Nanobody design against the archaeal ribonuclease VapC

The target is ribonuclease VapC, from Archaea: MVERKYIDVNVFVYWLVRHPEYGERSREWIRRIENGSRGEYITSALTLHELAVVLSGLAAATLKDPELIWAIVNAVTALPGLEIVPLEKSDHLKAVKLMKEYRLDYEDSLHLAVMLRMRVEKIVSNDTDFDRTPLKRIF

The starting nanobody, numbered sequentially along the chain rather than by an antibody scheme: DVQLQESGGGLVQAGGSLRLSCAASGSTSGFFLMGWWRQAPGKEREFVARIINGAVTNLADSVKGRFTISIDSAENTLALQMNRLKPEDTAVYYCFAASTGRYWGQGTQVTVSS

Predicted structure:
């Protein structure tokens, strides 16, 4: 049985921007996703929104630019081994409790809430804040 | 620091063509987005064309069908082919690249006479 891994937004950011330090490591994760079975790698709908915010700012653009947003979102949604799960009302409510419990910001707590709901224990992330959680962080 | 240098600007008659080039001090494949913006006198800088992730191209509505954007990997340059130029295309054209930061060229003047 292949253990599922949740992909954090920073992996996609480093990959797409060709980050000088983390870009090659992140590209290796993208290759694993492209070669994986569907359901082996997951992320959430939150990740798509976070990508759009970060990358539109770097592109000297805004969230009012549908052609740019399509290009950003399509880069991730086209990955064949990646399942993208919805956010649910329960994730938002759980996240507020997780912010207090693990001293995380709201967005990190939302990722954690989704992972708990999906019973995924591993996160691929360069964000050491997840080390305060029960998750196993790899990168 | 990334340096972007435009070339190919000049004076051209309406209906004519120009090809702008932008040389980057790093590899053009090292940017998630490269593109062209322009600024006419007394106006704000406006988007013209871009290539995202080396593959997806977008053009402003005002230039669709007349302008083509491309990357020449062998020459490590971003190009803007401008055909059927109009006087309203007169502006300073800026090369732009984005990675972990945003980088602008110094601009090249394009003047289209009627």
């Amino acid at each position: 049985m292949v253990e599922r891994k949740y992909i954090d937004v920073n992996v996609f950011v480093y990959w797409l921007v060709r980050h000088p330090e983390y870009g090659e490591r992140s590209r290796e994760w993208i290759r694993r996703i492209e070669n994986g079975s569907r359901g082996e790698y997951i992320t959430s709908a939150l990740t798509l929104h976070e990508l759009a915010v970060v990358l539109s700012g770097l592109a000297a653009a805004t969230l009012k630019d549908p052609e740019l947003i399509w290009a950003i979102v399509n880069a991730v949604t086209a990955l064949p081994g990646l399942e993208i799960v919805p956010l649910e009302k329960s994730d938002h409510l759980k996240a507020v409790k997780l912010m207090k419990e693990y001293r995380l910001d709201y967005e990190d707590s939302l990722h954690l809430a989704v992972m708990l709901r999906m019973r995924v224990e591993k996160i691929v992330s360069n964000d050491t804040d997840f080390d305060r959680t029960p998750l196993k962080r790899i990168f | 620091d990334v340096q972007l240098q435009e070339s190919g600007g000049g004076l051209v008659q309406a209906g004519g063509s120009l090809r702008l080039s932008c040389a980057a001090s790093g590899s053009t494949s090292g940017f998630f987005l490269m593109g062209w913006w322009r600024q006419a006198p007394g106006k704000e800088r406006e988007f013209v064309a871009r290539i995202i992730n080396g593959a997806v191209t977008n053009l402003a509505d005002s230039v669709k069908g007349r302008f083509t954007i491309s990357i020449d990997s062998a020459e490590n340059t971003l190009a803007l082919q401008m055909n059927r130029l109009k006087p309203e295309d007169t502006a300073v054209y800026y090369c732009f690249a984005a990675s972990t930061g945003r980088y602008w060229g110094q601009g090249t003047q394009v003047t289209v006479s009627s």

All structures and binding effects here are computed, and only experiments could confirm them.

The V56→D mutant is predicted to lose much of the starting design's affinity for the target. In the start, V56 of the binder's CDR2 rests against target W70 and A71, whereas the mutant has no reliable docked position. Aspartate is costly to pull out of water, and these largely nonpolar side chains probably offer its charge nothing in return. The start remains the incumbent, the best design so far.

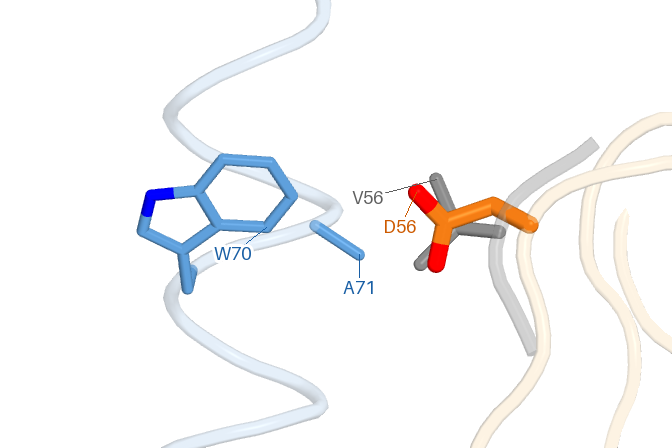
V56→D, overlaid on the earlier design's pose beside target W70 and A71, with the old side chain in gray, the new one in orange and target residues in blue. Throughout, dashed lines are the polar contacts of just the one model drawn; some don't hold up in repeat predictions, and the text doesn't count them.

If we introduce R50→K in CDR2, what we expect to see is far looser binding. The binder's R50 forms a salt bridge with target D65 and lies against target L68. With lysine, the complex cannot be placed with confidence. Positive charge alone is evidently insufficient, perhaps because lysine lacks arginine's reach and its flat head with several hydrogen-bond donors. R50 stays.

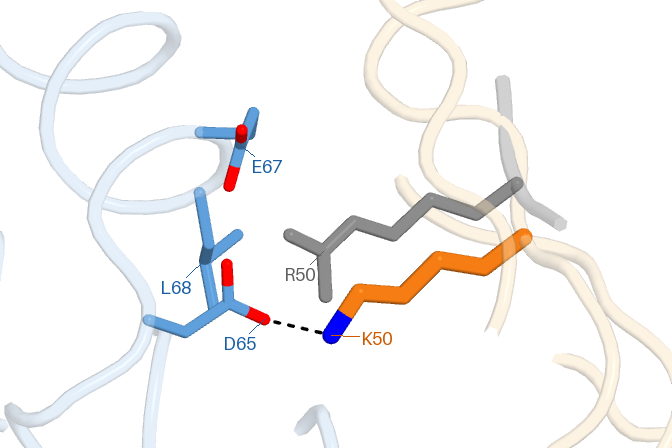
R50→K, with target D65, E67 and L68.

In the L33→W mutant, the modelled interaction with the target is greatly weakened. L33, in the binder's CDR1, touches target A59, and tryptophan leaves no dependable binding mode. A plausible reading is that the space beside this alanine accommodates leucine but not a rigid double ring. The change is dropped.

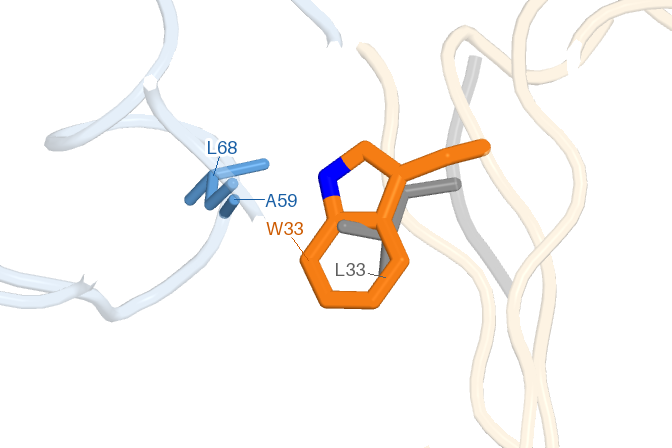
L33→W, with target A59 and L68.

The L33→K mutant is expected to lose a great deal of affinity. Where leucine meets target A59, lysine yields no trustworthy complex. Lysine is slender and flexible, so bulk is a less likely explanation here than a charge placed against a nonpolar surface. The incumbent keeps its leucine.

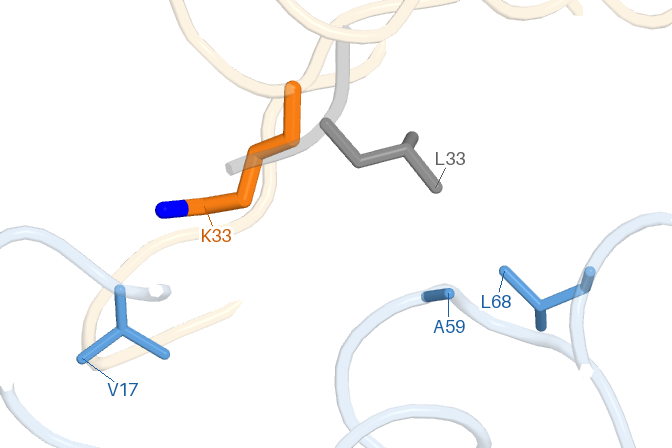
L33→K, overlaid on the earlier design's pose, with target V17, A59 and L68.

With F96→W in CDR3, the prediction is much looser binding. The binder's F96 covers target A59 and A60, while the tryptophan version finds no convincing way to dock. Both side chains are aromatic, which suggests that the fit against these small residues depends on the ring's size and shape. F96 is retained.

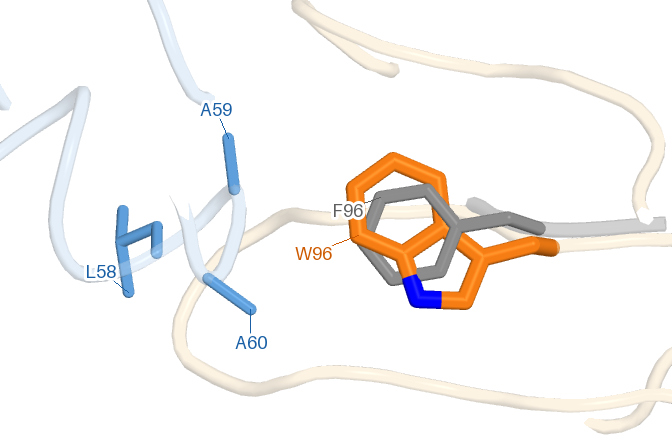
F96→W, with target L58, A59 and A60.

In the R50→L mutant, the computed interaction is weakened. The binder docks in a different arrangement, with L50 against target A71 and N74 instead of target D65 and L68. Leucine cannot form the salt bridge, so the shift suggests that arginine helps fix where the nanobody sits. The start is still the incumbent.

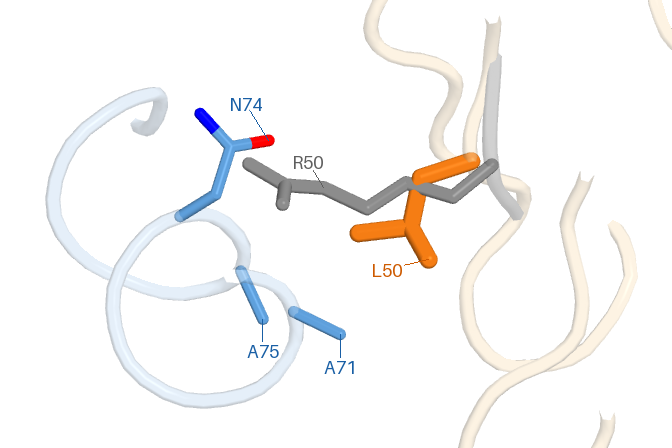
R50→L, with the old binder overlaid on the new pose, and target A71, N74 and A75.

The R102→Q mutant is predicted to gain affinity. In the binder's CDR3, R102 only leans on target L58. Glutamine keeps that contact and hydrogen-bonds to the backbone of target G57 and L58. These residues lie near the end of a helix, where backbone groups often lack partners, and a neutral amide is likely well suited to them. Meanwhile, the backbone hydrogen bond to target R18 passes from binder S29 to binder F31. This mutant becomes the incumbent.

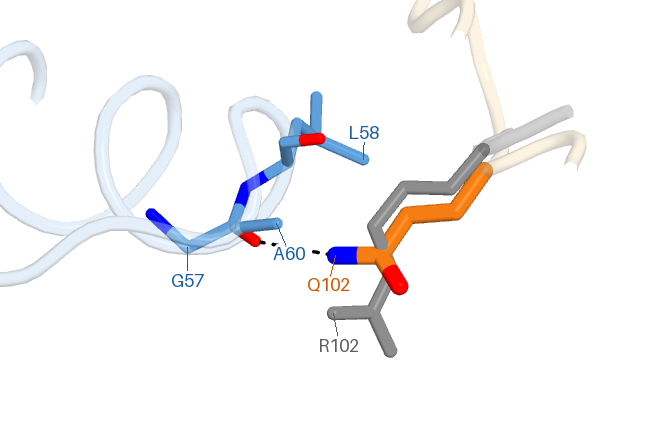
R102→Q, with target G57, L58 and A60.

If we introduce S29→E in CDR1, we expect binding to hold roughly steady. Serine only grazes target R18, and glutamate settles against target P20 without forming a salt bridge to the arginine. Binder Q102 also stops packing against target L58. The small gain and loss may cancel, and the change is not carried forward.

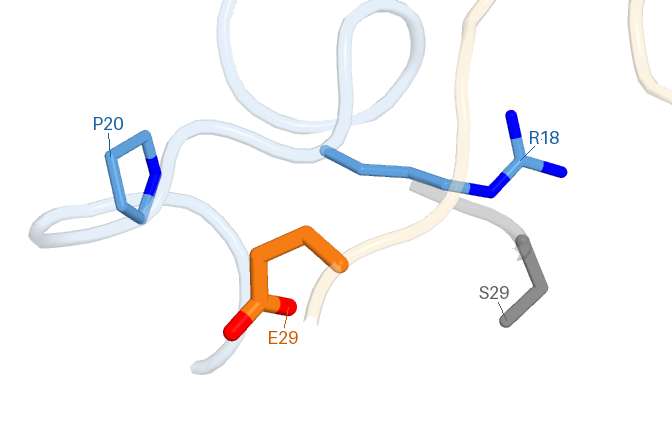
S29→E, with the old binder overlaid on the new pose, and target R18 and P20.

In the N53→L mutant, the predicted interaction is more or less preserved. This CDR2 position trades a hydrogen bond to target R18 for nonpolar contact with target L16. Elsewhere, binder F32 moves off target L16 and I72 and onto target A59, and the salt bridge from binder framework residue K64 to target E67 disappears. Position 53 appears able to use either polar or nonpolar contacts, but leucine brings no net benefit and is not kept.

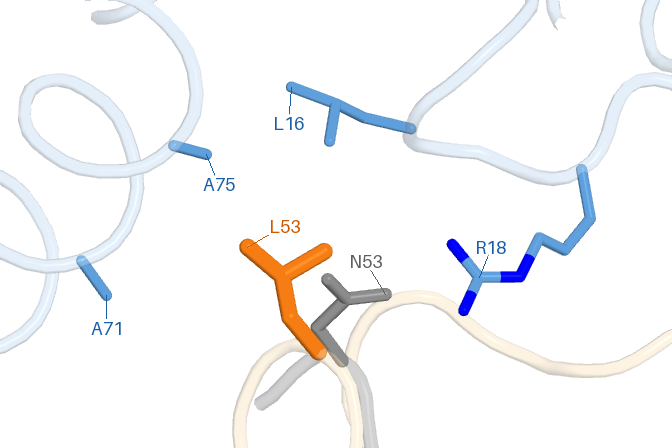
N53→L, with target L16, R18, A71 and A75.

The mutant combining G30→I in CDR1 and Q102→N in CDR3 is expected to lose affinity heavily. Binder I30 presses on target R18, where glycine only brushed target V17 and R18, and the backbone hydrogen bond from binder F31 to that arginine is gone. Binder F32 shifts from target I72 to target L58. The shorter N102 still bonds to the backbone of target L58, but loses the bond to target G57 and the packing on the leucine. A distorted CDR1 or an amide with too little reach could each be responsible, and both changes are dropped.

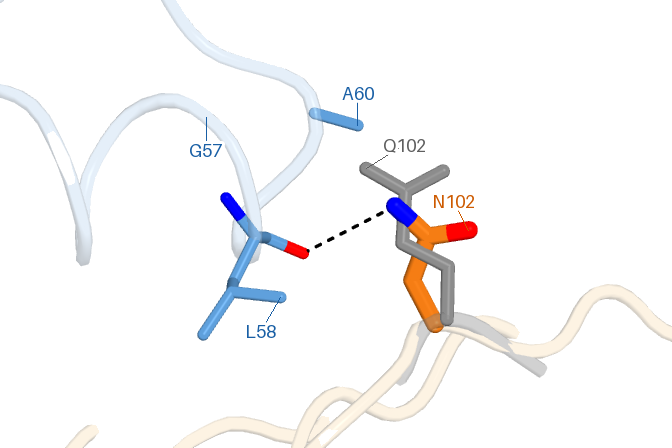
Q102→N, with target G57, L58 and A60.

If we introduce G54→D in CDR2 together with G101→R in CDR3, the prediction is tighter binding. Binder G54 has no consistent contact with the target, but aspartate forms a salt bridge with target R18. Binder R101 hardly reaches target L58, much like the glycine before it. The new charge pair is the more visible explanation, although neither change is tested alone. Both join Q102 in the new incumbent.

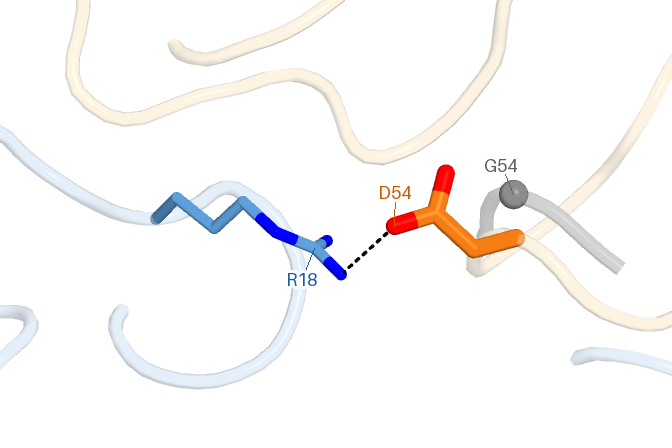
G54→D, with target R18.

In the mutant with S29→Y and R50→W, the modelled interaction is sharply weakened. Binder position 29 moves from target R18 to target P20. Binder W50 hydrogen-bonds to target D65 and lies against target E67 and L68, but it cannot supply a salt bridge. Nonpolar contacts also go, as binder F32 leaves target L16 and I72 and binder L33 leaves target A59. The result agrees with the earlier replacements of R50, though the tyrosine may share the blame. Neither change is kept.

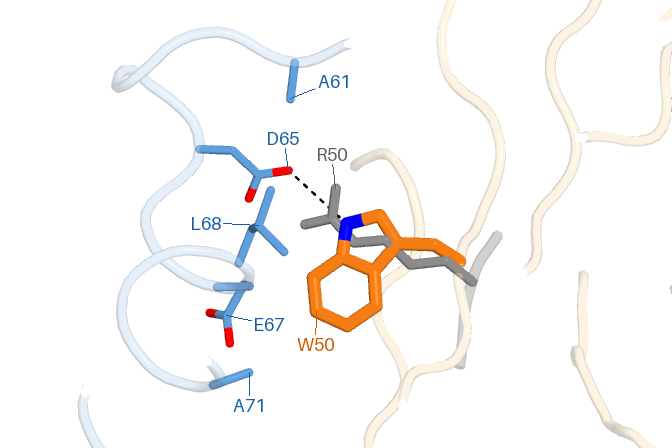
R50→W, with target A61, D65, E67, L68 and A71.

The L33→F mutant is predicted to give up much of the incumbent's affinity. Phenylalanine keeps leucine's contact with target A59 and also reaches target L68, while binder K64 loses its salt bridge with target E67. The contacts do not fully explain so large a drop. Taken with tryptophan and lysine, it suggests a site that needs a nonpolar side chain no bulkier than leucine, which stays.

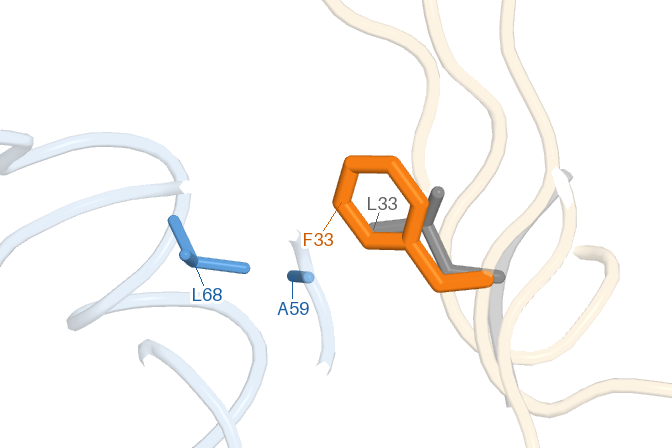
L33→F, with target A59 and L68.

Introducing F31→D in CDR1 and V56→I in CDR2 gives looser binding in the prediction. Binder D31 forms a salt bridge with target R18 in place of the backbone hydrogen bond, and binder N53 loses its own bond to that arginine. Binder I56 still touches target A71 but no longer target W70. With binder D54 already paired to target R18, another acid may simply displace useful partners, though the isoleucine could also be the cause. The incumbent is unchanged.

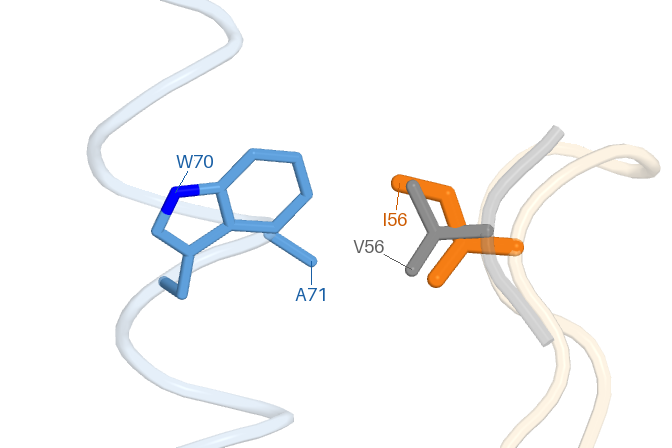
V56→I, with target W70 and A71.

In the mutant with F31→L and F96→L, the computed interaction is greatly weakened. Binder L31 loses the backbone hydrogen bond and scarcely meets target R18, and binder L96 only skims target A59 and A60. Binder framework residue W104 gains contact with target A60, but binder S29, F32 and I52 pull away from target R18, I72 and A71, respectively. Leucine may be too small at position 96, as tryptophan seems too large, but its effect cannot be separated from that of L31. Both phenylalanines stay.

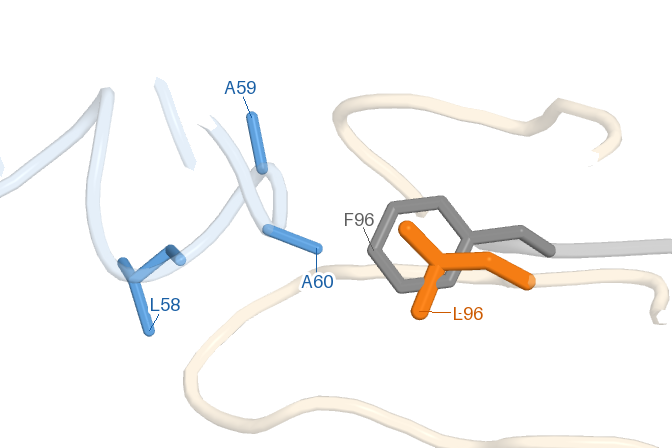
F96→L, with target L58, A59 and A60.

The F32→R mutant is expected to suffer a large loss of affinity. In the incumbent, this CDR1 phenylalanine sits among target L16, V17, L55 and I72. Arginine keeps only target V17 from that group and brings its positive charge close to target R18. CDR2 rearranges too, as binder I52 leaves target L68 and A71 and binder N53 swaps its bond to target R18 for contact with target L16. Lost hydrophobic packing and charge repulsion probably act together, and the change is discarded.

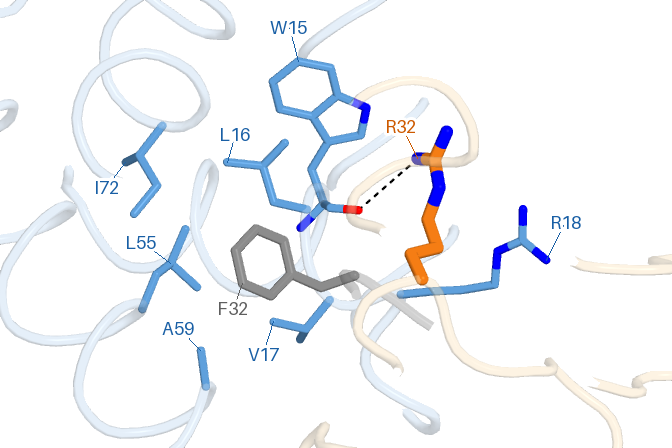
F32→R, with target W15, L16, V17, R18, L55, A59 and I72.

If we introduce N53→W, what we expect to see is tighter binding. Asparagine's hydrogen bond to target R18 gives way to a broad ring that covers target L16, A71 and A75 and hydrogen-bonds to the backbone of target L16. Leucine at this position reached only target L16 and made no such bond, which may explain why it merely broke even, albeit in an earlier incumbent. Binder F32 moves from target L16 and I72 to target L58, binder W104 meets target A60, and binder S29 stops packing on target R18. W53 is carried forward into the new incumbent.

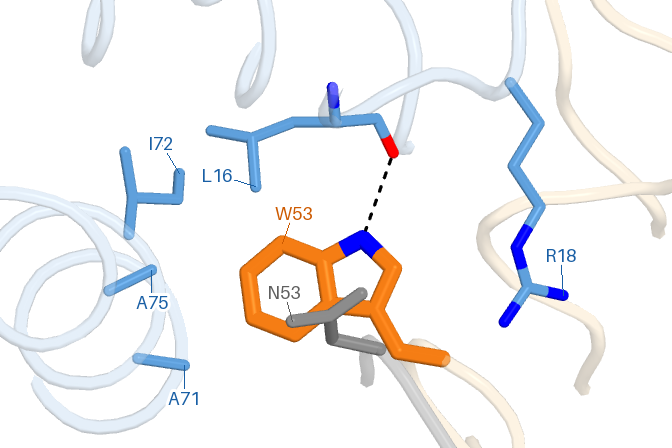
N53→W, with target L16, R18, A71, I72 and A75.

In the A98→I mutant, the predicted interaction is much weaker. In CDR3, alanine only just reaches target L58, whereas isoleucine presses on target L58 and A59. Binder I52 and W53 gain contact with target A71 and I72, respectively. However, binder L33 loses target A59, binder R50 comes off target L68, and the salt bridge between binder K64 and target E67 breaks. The branched side chain probably acts as a wedge, disturbing established contacts as it makes its own. A98 stays.

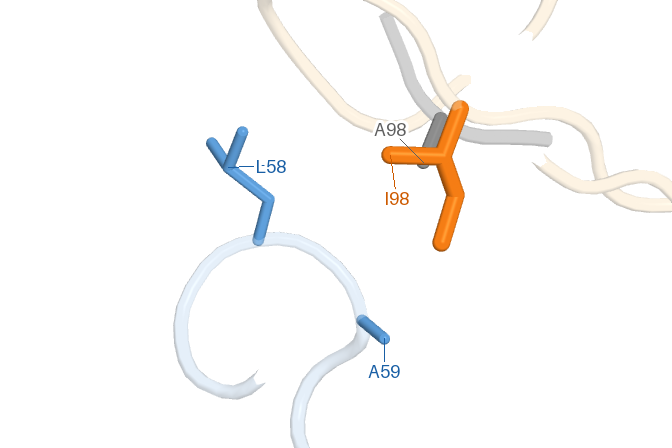
A98→I, with target L58 and A59.

The best design overall carries N53→W, G54→D, G101→R and R102→Q. It has a confidently modelled interface and is predicted to bind far better than the start.

Its sequence is: DVQLQESGGGLVQAGGSLRLSCAASGSTSGFFLMGWWRQAPGKEREFVARIIWDAVTNLADSVKGRFTISIDSAENTLALQMNRLKPEDTAVYYCFAASTRQYWGQGTQVTVSS

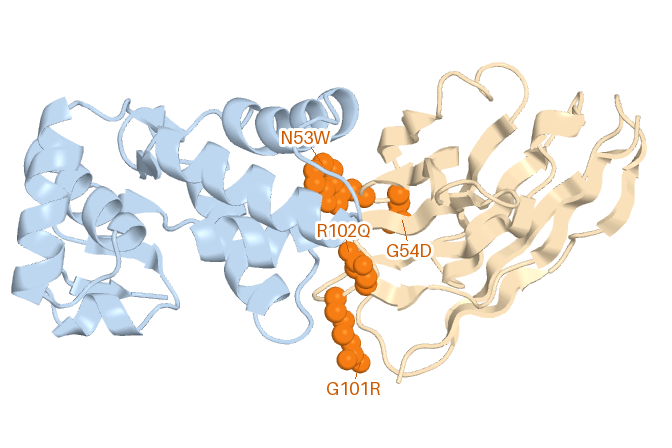
The whole final complex, with the target in pale blue, the binder in pale orange and the side chains that differ from the start as orange spheres.

For this target, the predictions favor a closely fitted nonpolar center with well-placed polar partners around it. The center uses binder F32 against target V17 and L58, leucine at binder position 33 against target A59, and phenylalanine at binder position 96 over target A59 and A60. Binder position 98 does better with small alanine than with isoleucine. Extra bulk pays at binder position 53, where tryptophan spans target L16, A71 and A75 and bonds to the target backbone.

Around that center, the predictions favor arginine at binder position 50 for target D65, and glutamine at binder position 102 for the backbone of target G57 and L58. The best design also pairs binder K64 with target E67, and holds target R18 through binder D54 and the backbone of binder F31. D54 arrives together with R101, which has no evident role at the interface. Binder position 29 tolerates glutamate without benefit.

The changes to avoid, by these predictions, are charges at binder positions 32, 33 and 56, larger side chains at 33, 96 and 98, and replacements of R50, even by lysine. Added contacts are not enough when they displace the ones that already seat the nanobody.